# Varying a minibinder against alpha-galactosidase

The target is alpha-galactosidase from Strongyloidea.

Target sequence: MSNDLRVIAPEFRRILLNRDVIAIDQDPLGRMGRLMAYMSGISIYVKSITPVYAYDTSFAIAMLNRRNRTNAVQLRLRNLGLTNGRGYLLKNLWSNTPVITVYPSHTLRLRVPATGASMYRAELIKPA

Starting binder: DDDPGWKLIAEKTYRVDGETFRYQFYRNKDADDDDEGALSVVGFNEDGDVLLNAPTAAEDDDFADERDAESPAEEKALRRFLAYAKRELAKQ

Co-folded model of the target and the binder:
């Protein structure tokens, strides 16, 4: 569990029981999440996770909106440290949606609900 | 770790006011139609940027004020796509 999750307001406690979120927190790589960006009241954290291929990891991306209105952010993946040109399988852990393939040059336009959160798993695509 | 099975129901590209939008509409193979998250919309621009990846429901056909569109061109394209996707879903 990242240090930032310990200060989450009580309404987010059900999020901590989410199996996919727990798996991110307990990932065997054992790295801490880092605040990578803050904009429009939204804190954006990135954590290196497994699988790892050579020296490149997969990532989890968490966004916490502390304002009482829904805001949007646009995030270029390479600016968050996702730099492997082979790409990533992006899965939304809060809403069940299709997995999509994304690349470092891509921008994600994301809305985070008022006082809400979003979390994504960006699994590095396996080398051939 | 398996993704839930998703069936592509509809896909279409729109050119509106010089902008290009590509949308995909999926149905979750493991969900009933009235379940939350049974349907999903994914949207891209010409550069491959992700404009939308969100659950939706057939009965919650989006009006403009409930969608993630951020320009008039995108709003028009998304509205057209959702109407088209609803018709394609009805053929299933």
């Amino acid at each position: 569990m990242s240090n930032d999750l310990r200060v989450i307001a009580p309404e987010f406690r059900r999020i901590l029981l989410n199996r996919d979120v727990i798996a991110i927190d307990q990932d065997p790589l054992g790295r801490m999440g880092r605040l990578m960006a803050y904009m429009s009241g939204i804190s954006i954290y990135v954590k290196s996770i497994t699988p790892v291929y050579a020296y490149d990891t997969s990532f989890a991306i968490a966004m916490l909106n502390r304002r009482n209105r829904t805001n949007a952010v646009q995030l270029r993946l390479r600016n968050l440290g996702l730099t492997n040109g082979r790409g990533y399988l992006l899965k939304n852990l809060w809403s069940n949606t299709p997995v999509i393939t994304v690349y470092p040059s891509h921008t994600l336009r994301l809305r985070v609900p008022a006082t809400g959160a979003s979390m994504y798993r960006a699994e590095l695509i396996k080398p051939a | 770790d398996d993704d839930p099975g998703w069936k592509l129901i509809a896909e279409k590209t729109y050119r509106v006011d010089g902008e290009t939008f590509r949308y995909q509409f999926y149905r979750n193979k493991d969900a009933d139609d009235d379940d939350e998250g049974a349907l999903s919309v994914v949207g891209f621009n010409e550069d491959g940027d992700v404009l939308l990846n969100a659950p939706t429901a057939a009965e919650d056909d989006d009006f403009a004020d409930e969608r993630d569109a951020e320009s008039p061109a995108e709003e028009k394209a998304l509205r057209r796509f959702l109407a088209y996707a609803k018709r394609e879903l009805a053929k299933q």

Every structure and every change in binding described here comes from computation, not from measurement.

## A to L at position 54

The first candidate changes A to L at position 54 of the starting binder, our initial reference, and is predicted to destabilize the complex. A54, on the binder's fourth strand, only grazes the target's T97. With leucine the binder cannot be placed reliably, perhaps because the larger side chain lacks room. Alanine stays.

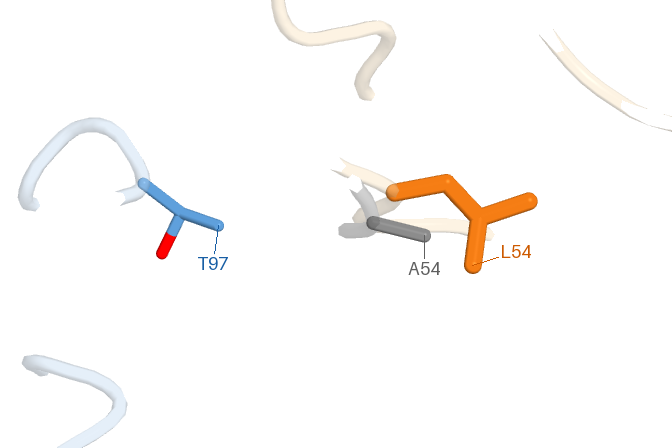
A to L at position 54 beside target T97, with the old side chain in gray, the new one in orange and the target in blue. Each close-up shows one of several predicted models, with close polar atoms joined by dashes; a bond that most other predictions lack is treated as absent in the text.

## D to N at position 3

Changing D to N at position 3 is predicted to stabilize the complex greatly. In this binder loop, aspartate touches the target's V99 and hydrogen bonds to its backbone. Asparagine does both and also rests against target P98. A neutral amide probably suits this nonpolar patch better than a carboxylate, which is costly to pull away from water. This candidate becomes the reference.

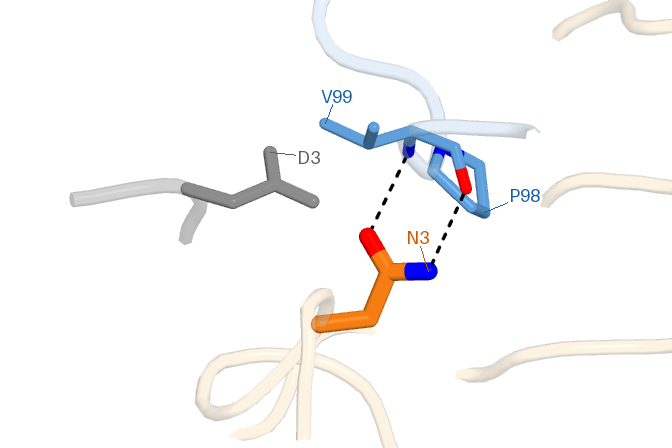
D to N at position 3 near target P98 and V99, with the old binder overlaid on the new pose.

## W to L at position 6 and D to M at position 49

Together, W to L at position 6 and D to M at position 49 are predicted to destabilize the complex severely. In the reference, W6 on the first strand lies across target N96, T97 and P98, while D49 on the fourth touches target T107 and hydrogen bonds to its backbone. The candidate has no dependable pose. Losing either the broad ring or the polar contact could be responsible, and neither mutation is kept.

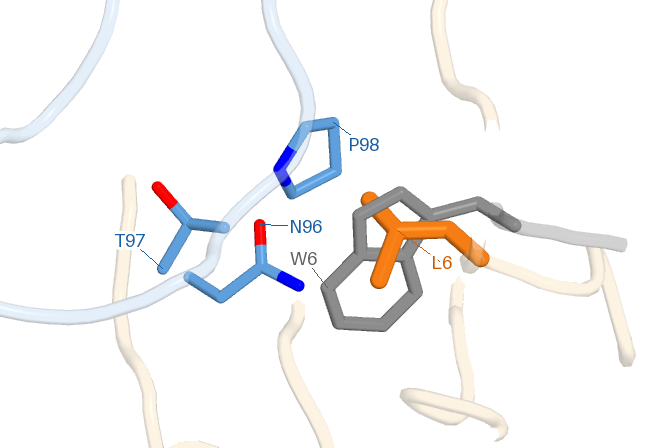
W to L at position 6, with target N96, T97 and P98.

## L to R at position 51

A large destabilization is predicted for L to R at position 51. This fourth-strand leucine leans against the target's R109 and hydrogen bonds to it through its own backbone. The candidate's placement is uncertain, but arginine would plausibly trade a nonpolar contact for two neighboring positive charges. The reference keeps leucine.

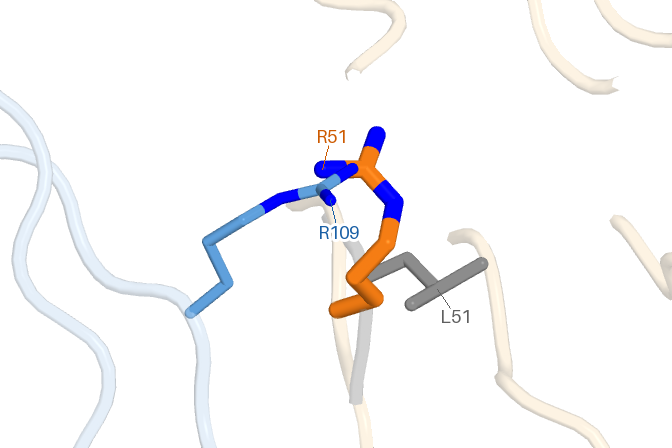
L to R at position 51 beside target R109, with the candidate overlaid on the reference pose.

## Y to I at position 26

The mutation Y to I at position 26 is predicted to destabilize the complex strongly. Tyrosine reaches from the binder's second strand to the target's P98, whereas the isoleucine candidate has no well-defined binding mode. Aromatic faces often pair well with proline rings, and a short, branched side chain may be a poor substitute. The mutation is dropped.

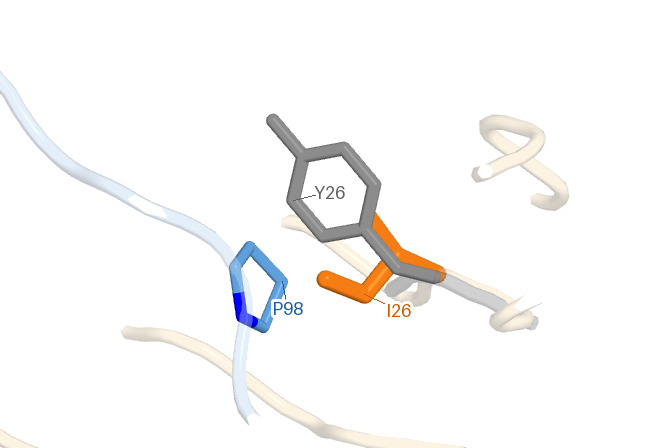
Y to I at position 26 near target P98, with the candidate superimposed on the reference pose.

## N to D at position 3 and N to L at position 53

This candidate pairs N to D at position 3 with N to L at position 53, and the complex is predicted to be much less stable. In the reference, N3 contacts target P98 and V99, and N53 on the fourth strand hydrogen bonds to the backbone of that same proline. No trustworthy pose emerges for the pair. Restoring aspartate could account for the loss by itself, so leucine's effect remains unknown. Neither is carried forward.

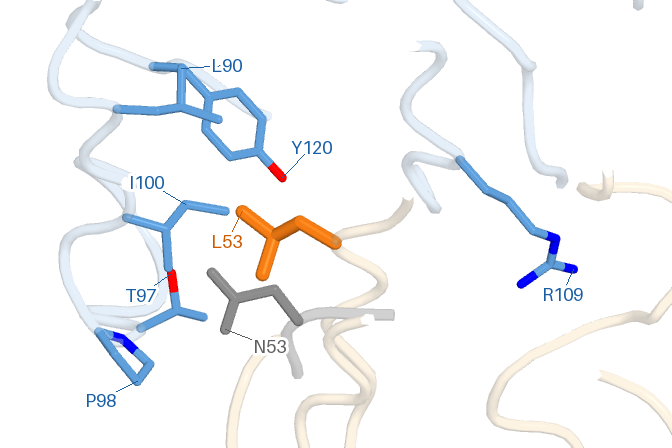
N to L at position 53 among target L90, T97, P98, I100, R109 and Y120.

## G to S at position 48

Going from G to S at position 48 is predicted to destabilize the complex sharply. The backbone of G48, on the binder's fourth strand, hydrogen bonds to the target's H106. Serine makes no lasting target contact, and the bond from binder N53 to the backbone of target P98 also disappears. Losses at both sites suggest that the strand sits differently. Glycine stays.

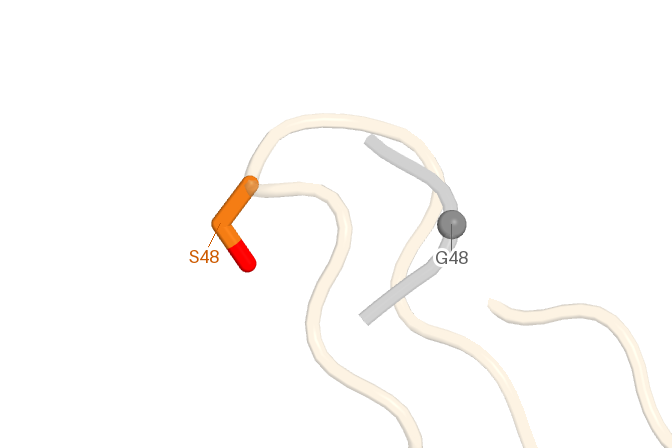
G to S at position 48, with the old binder overlaid on the new pose and no target residue near enough to draw.

## N to I at position 53

With N to I at position 53, predicted stability is about unchanged. Asparagine's hydrogen bond to the backbone of target P98 gives way to contacts with target T97 and I100. The new nonpolar packing seems to make up for the lost bond, and the reference remains as it is.

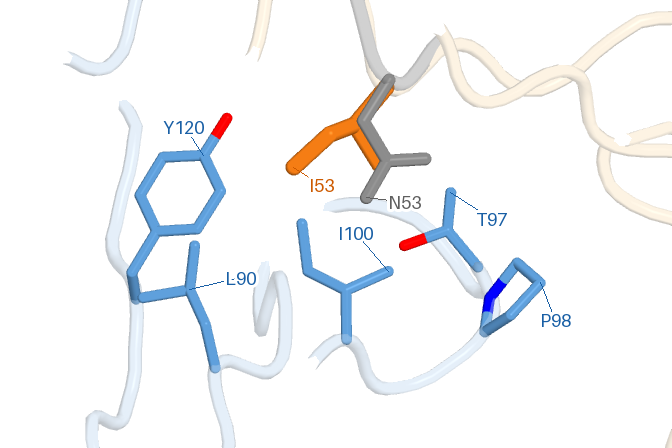
N to I at position 53, surrounded by target L90, T97, P98, I100 and Y120.

## V to F at position 50

The complex is predicted to be greatly destabilized by V to F at position 50. This fourth-strand valine sits against target I100 and L108, while its backbone pairs with those of target T107 and R109, as in a beta sheet. Phenylalanine keeps all of this and reaches target L110, and binder N53 gains packing and a hydrogen bond with target T97. These contacts do not explain the loss, though the bulky ring may strain the fit. Valine is retained.

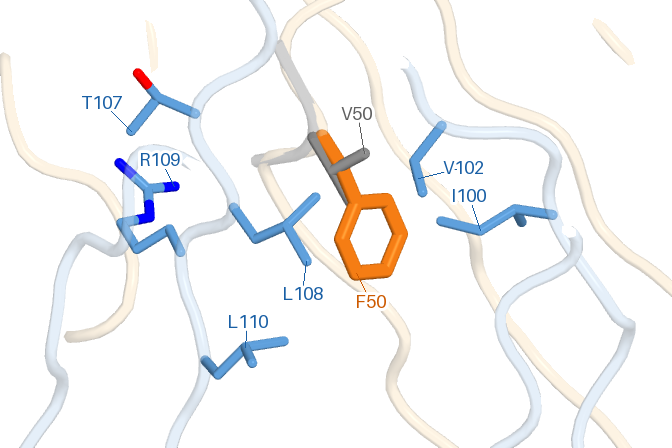
V to F at position 50, facing target I100, V102 and T107 through L110.

## V to N at position 50 and N to D at position 53

Combining V to N at position 50 with N to D at position 53 is predicted to destabilize the complex heavily. The binder can no longer be positioned with any certainty. Asparagine would put a polar group where valine meets target I100 and L108, and aspartate's charged side chain cannot donate a hydrogen bond to the backbone of target P98. Either could matter, and both are discarded.

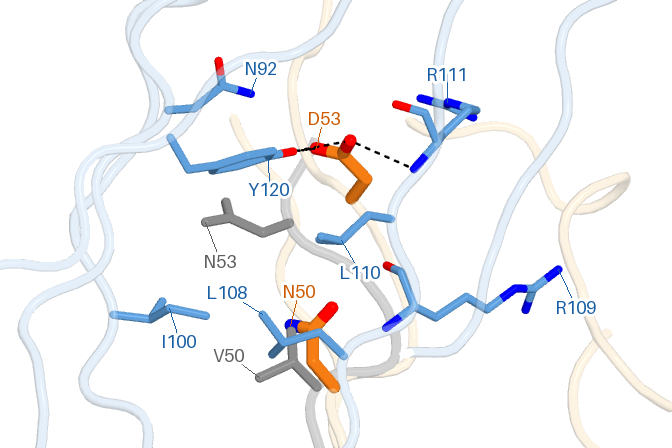
V to N at position 50 and N to D at position 53, with target N92, I100, L108 through R111 and Y120.

## D to P at position 2 and Y to W at position 26

Making D to P at position 2 along with Y to W at position 26 is predicted to stabilize the complex. In the binder's opening loop, D2 touches target L89, and proline extends that contact to target V99. Tryptophan meets target P98 just as tyrosine does. A less polar loop and a broader ring could each help, but their contributions cannot be separated. Both enter the new reference.

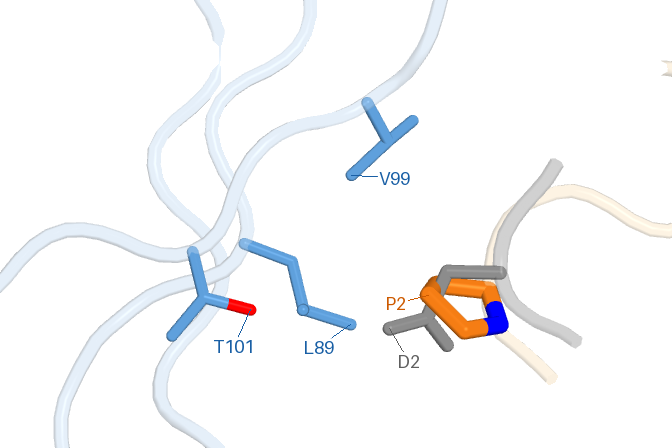
D to P at position 2, near target L89, V99 and T101.

## D to S at position 68

Little change in stability is predicted for D to S at position 68. Aspartate in this binder loop forms a salt bridge with target R111, while serine only skims target R109 and R111. The bridge appears to add little, as is common when water competes for the charges. The reference keeps D68.

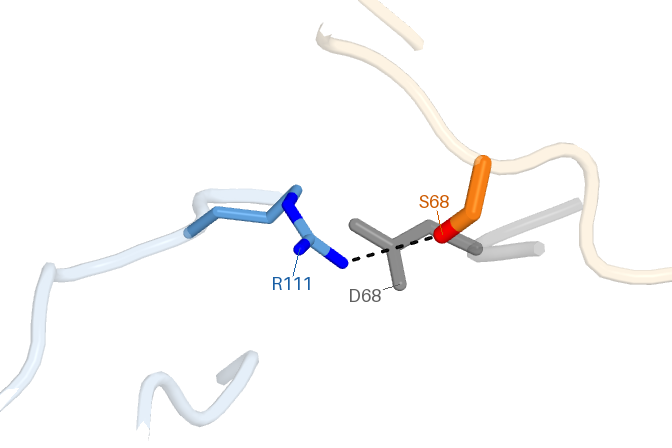
D to S at position 68 beside target R111.

## W to I at position 26

Switching W to I at position 26 is predicted to destabilize the complex. Isoleucine still touches target P98. Elsewhere, binder F44 gains contact with target I100 and binder N53 with target T97, while binder P55 loses target S95. Isoleucine has now fallen short of both tyrosine and tryptophan, which suggests that the target's proline is better covered by an aromatic face. Tryptophan stays.

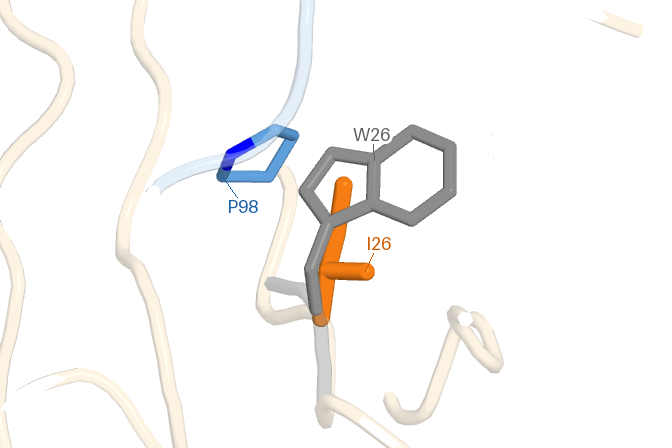
W to I at position 26 against target P98.

## N to D at position 3

On its own, N to D at position 3 is predicted to destabilize the complex greatly. Aspartate still touches target V99, but here loses both the hydrogen bond to its backbone and the contact with target P98. Binder N53 also loses its bond to that proline's backbone. Because the two side chains are nearly the same shape, the likely cause is the added charge or the missing amide donor. Asparagine is retained.

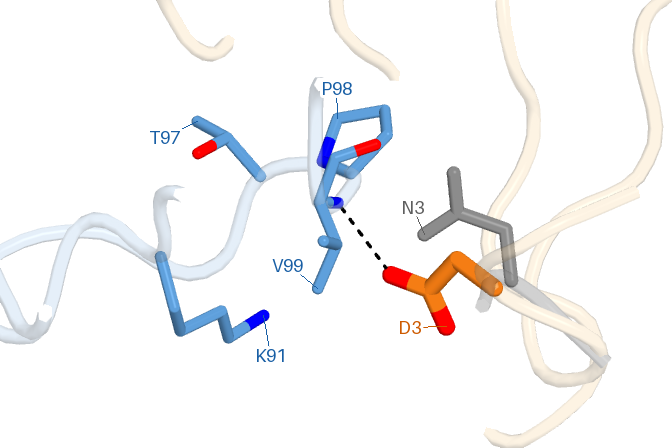
N to D at position 3, with target K91, T97, P98 and V99.

## N to H at position 28

The candidate with N to H at position 28 is predicted to form about as stable a complex as the reference. Either side chain at this second-strand site makes only marginal contact with target N96. The backbone of binder G37 picks up a hydrogen bond to the same residue, with no evident benefit, and the mutation is not kept.

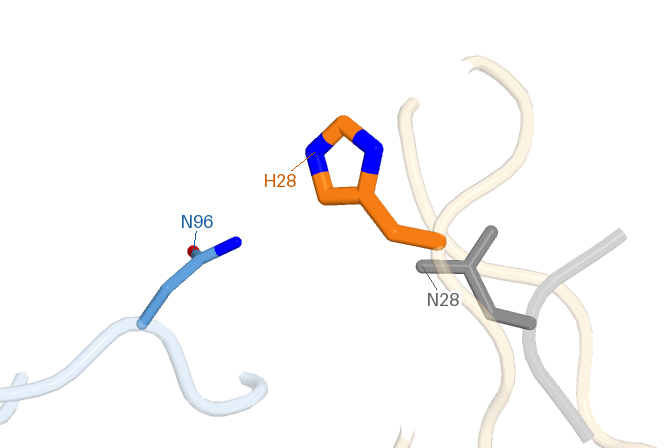
N to H at position 28 near target N96.

## N to W at position 53

Mutating N to W at position 53 is predicted to stabilize the complex. Tryptophan preserves the hydrogen bond to the backbone of target P98, adds one to target T97, and nestles among target L90, K91, N92, T97, I100, L110 and Y120. Binder V42 loses contact with target I100, apparently an affordable cost. Where isoleucine trades a hydrogen bond for packing, tryptophan supplies both, which probably explains the gain. This candidate becomes the reference.

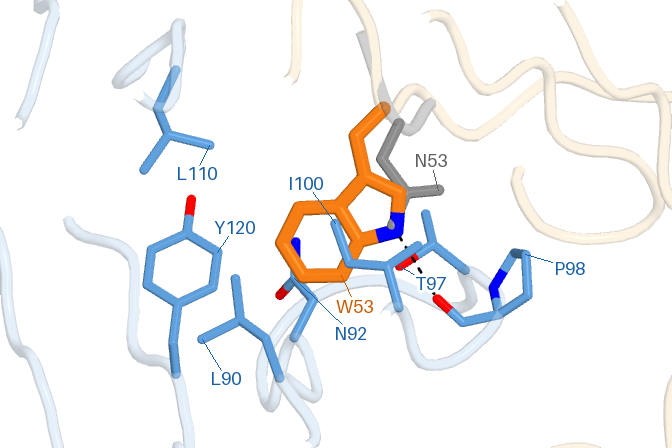
N to W at position 53 among target L90, N92, T97, P98, I100, L110 and Y120.

## G to Q at position 48

Predicted stability holds roughly steady with G to Q at position 48. Glutamine keeps the backbone hydrogen bond to target H106 and also lies against that residue, while binder R67 comes close to the similarly charged target R111. These effects may offset each other. Glycine thus seems dispensable in this reference, though the contacts do not reveal why serine disrupts the earlier one. The mutation is not carried forward.

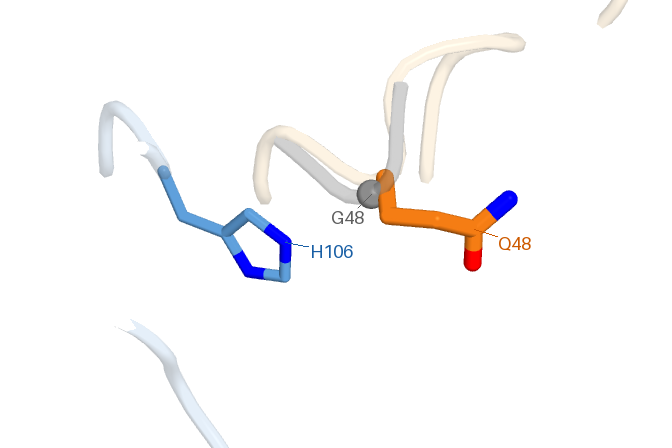
G to Q at position 48 beside target H106.

## The final design

The best design overall carries D to P at position 2, D to N at position 3, Y to W at position 26 and N to W at position 53. Its complex is predicted to be far more stable than the starting one, and its interface is modelled with confidence.

Final binder: DPNPGWKLIAEKTYRVDGETFRYQFWRNKDADDDDEGALSVVGFNEDGDVLLWAPTAAEDDDFADERDAESPAEEKALRRFLAYAKRELAKQ

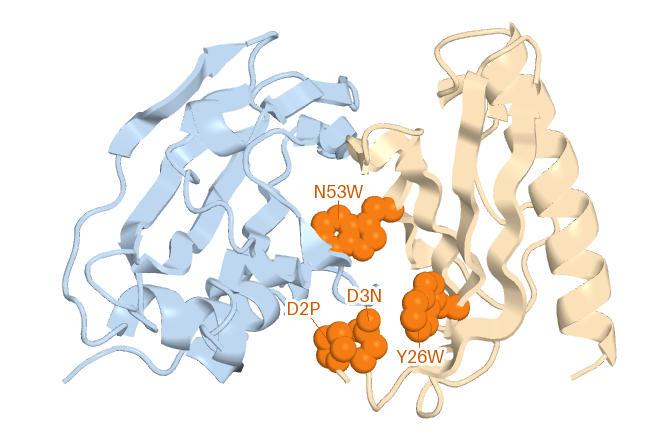
The whole final complex, with the target in pale blue, the binder in pale orange and the side chains that differ from the start as orange spheres.

## What this target wants from a binder

The predictions favor a binder strand that pairs its backbone with the target's T107 and R109 and hydrogen bonds to target H106. Along that binder strand, they prefer a compact nonpolar valine at 50, leucine at 51 and a small alanine at 54. Position 53 has room for tryptophan, which combines broad packing with hydrogen bonding.

Around the target loop from N96 to V99, they favor a neutral asparagine at binder position 3 and an aromatic ring at 26. The binder's P2, W6 and D49 also contact the target, but were changed only alongside other residues. Binder E70 and E74 form salt bridges with target R109 whose value is untested, while the substitutions at 28 and 68 make little difference.

The binder choices predicted to weaken binding are aspartate at 3, isoleucine at 26, serine at 48, phenylalanine at 50, arginine at 51 and leucine at 54. Extra bulk has to suit its site: a large ring is favored at 53, yet is best avoided at 50 on the very same strand.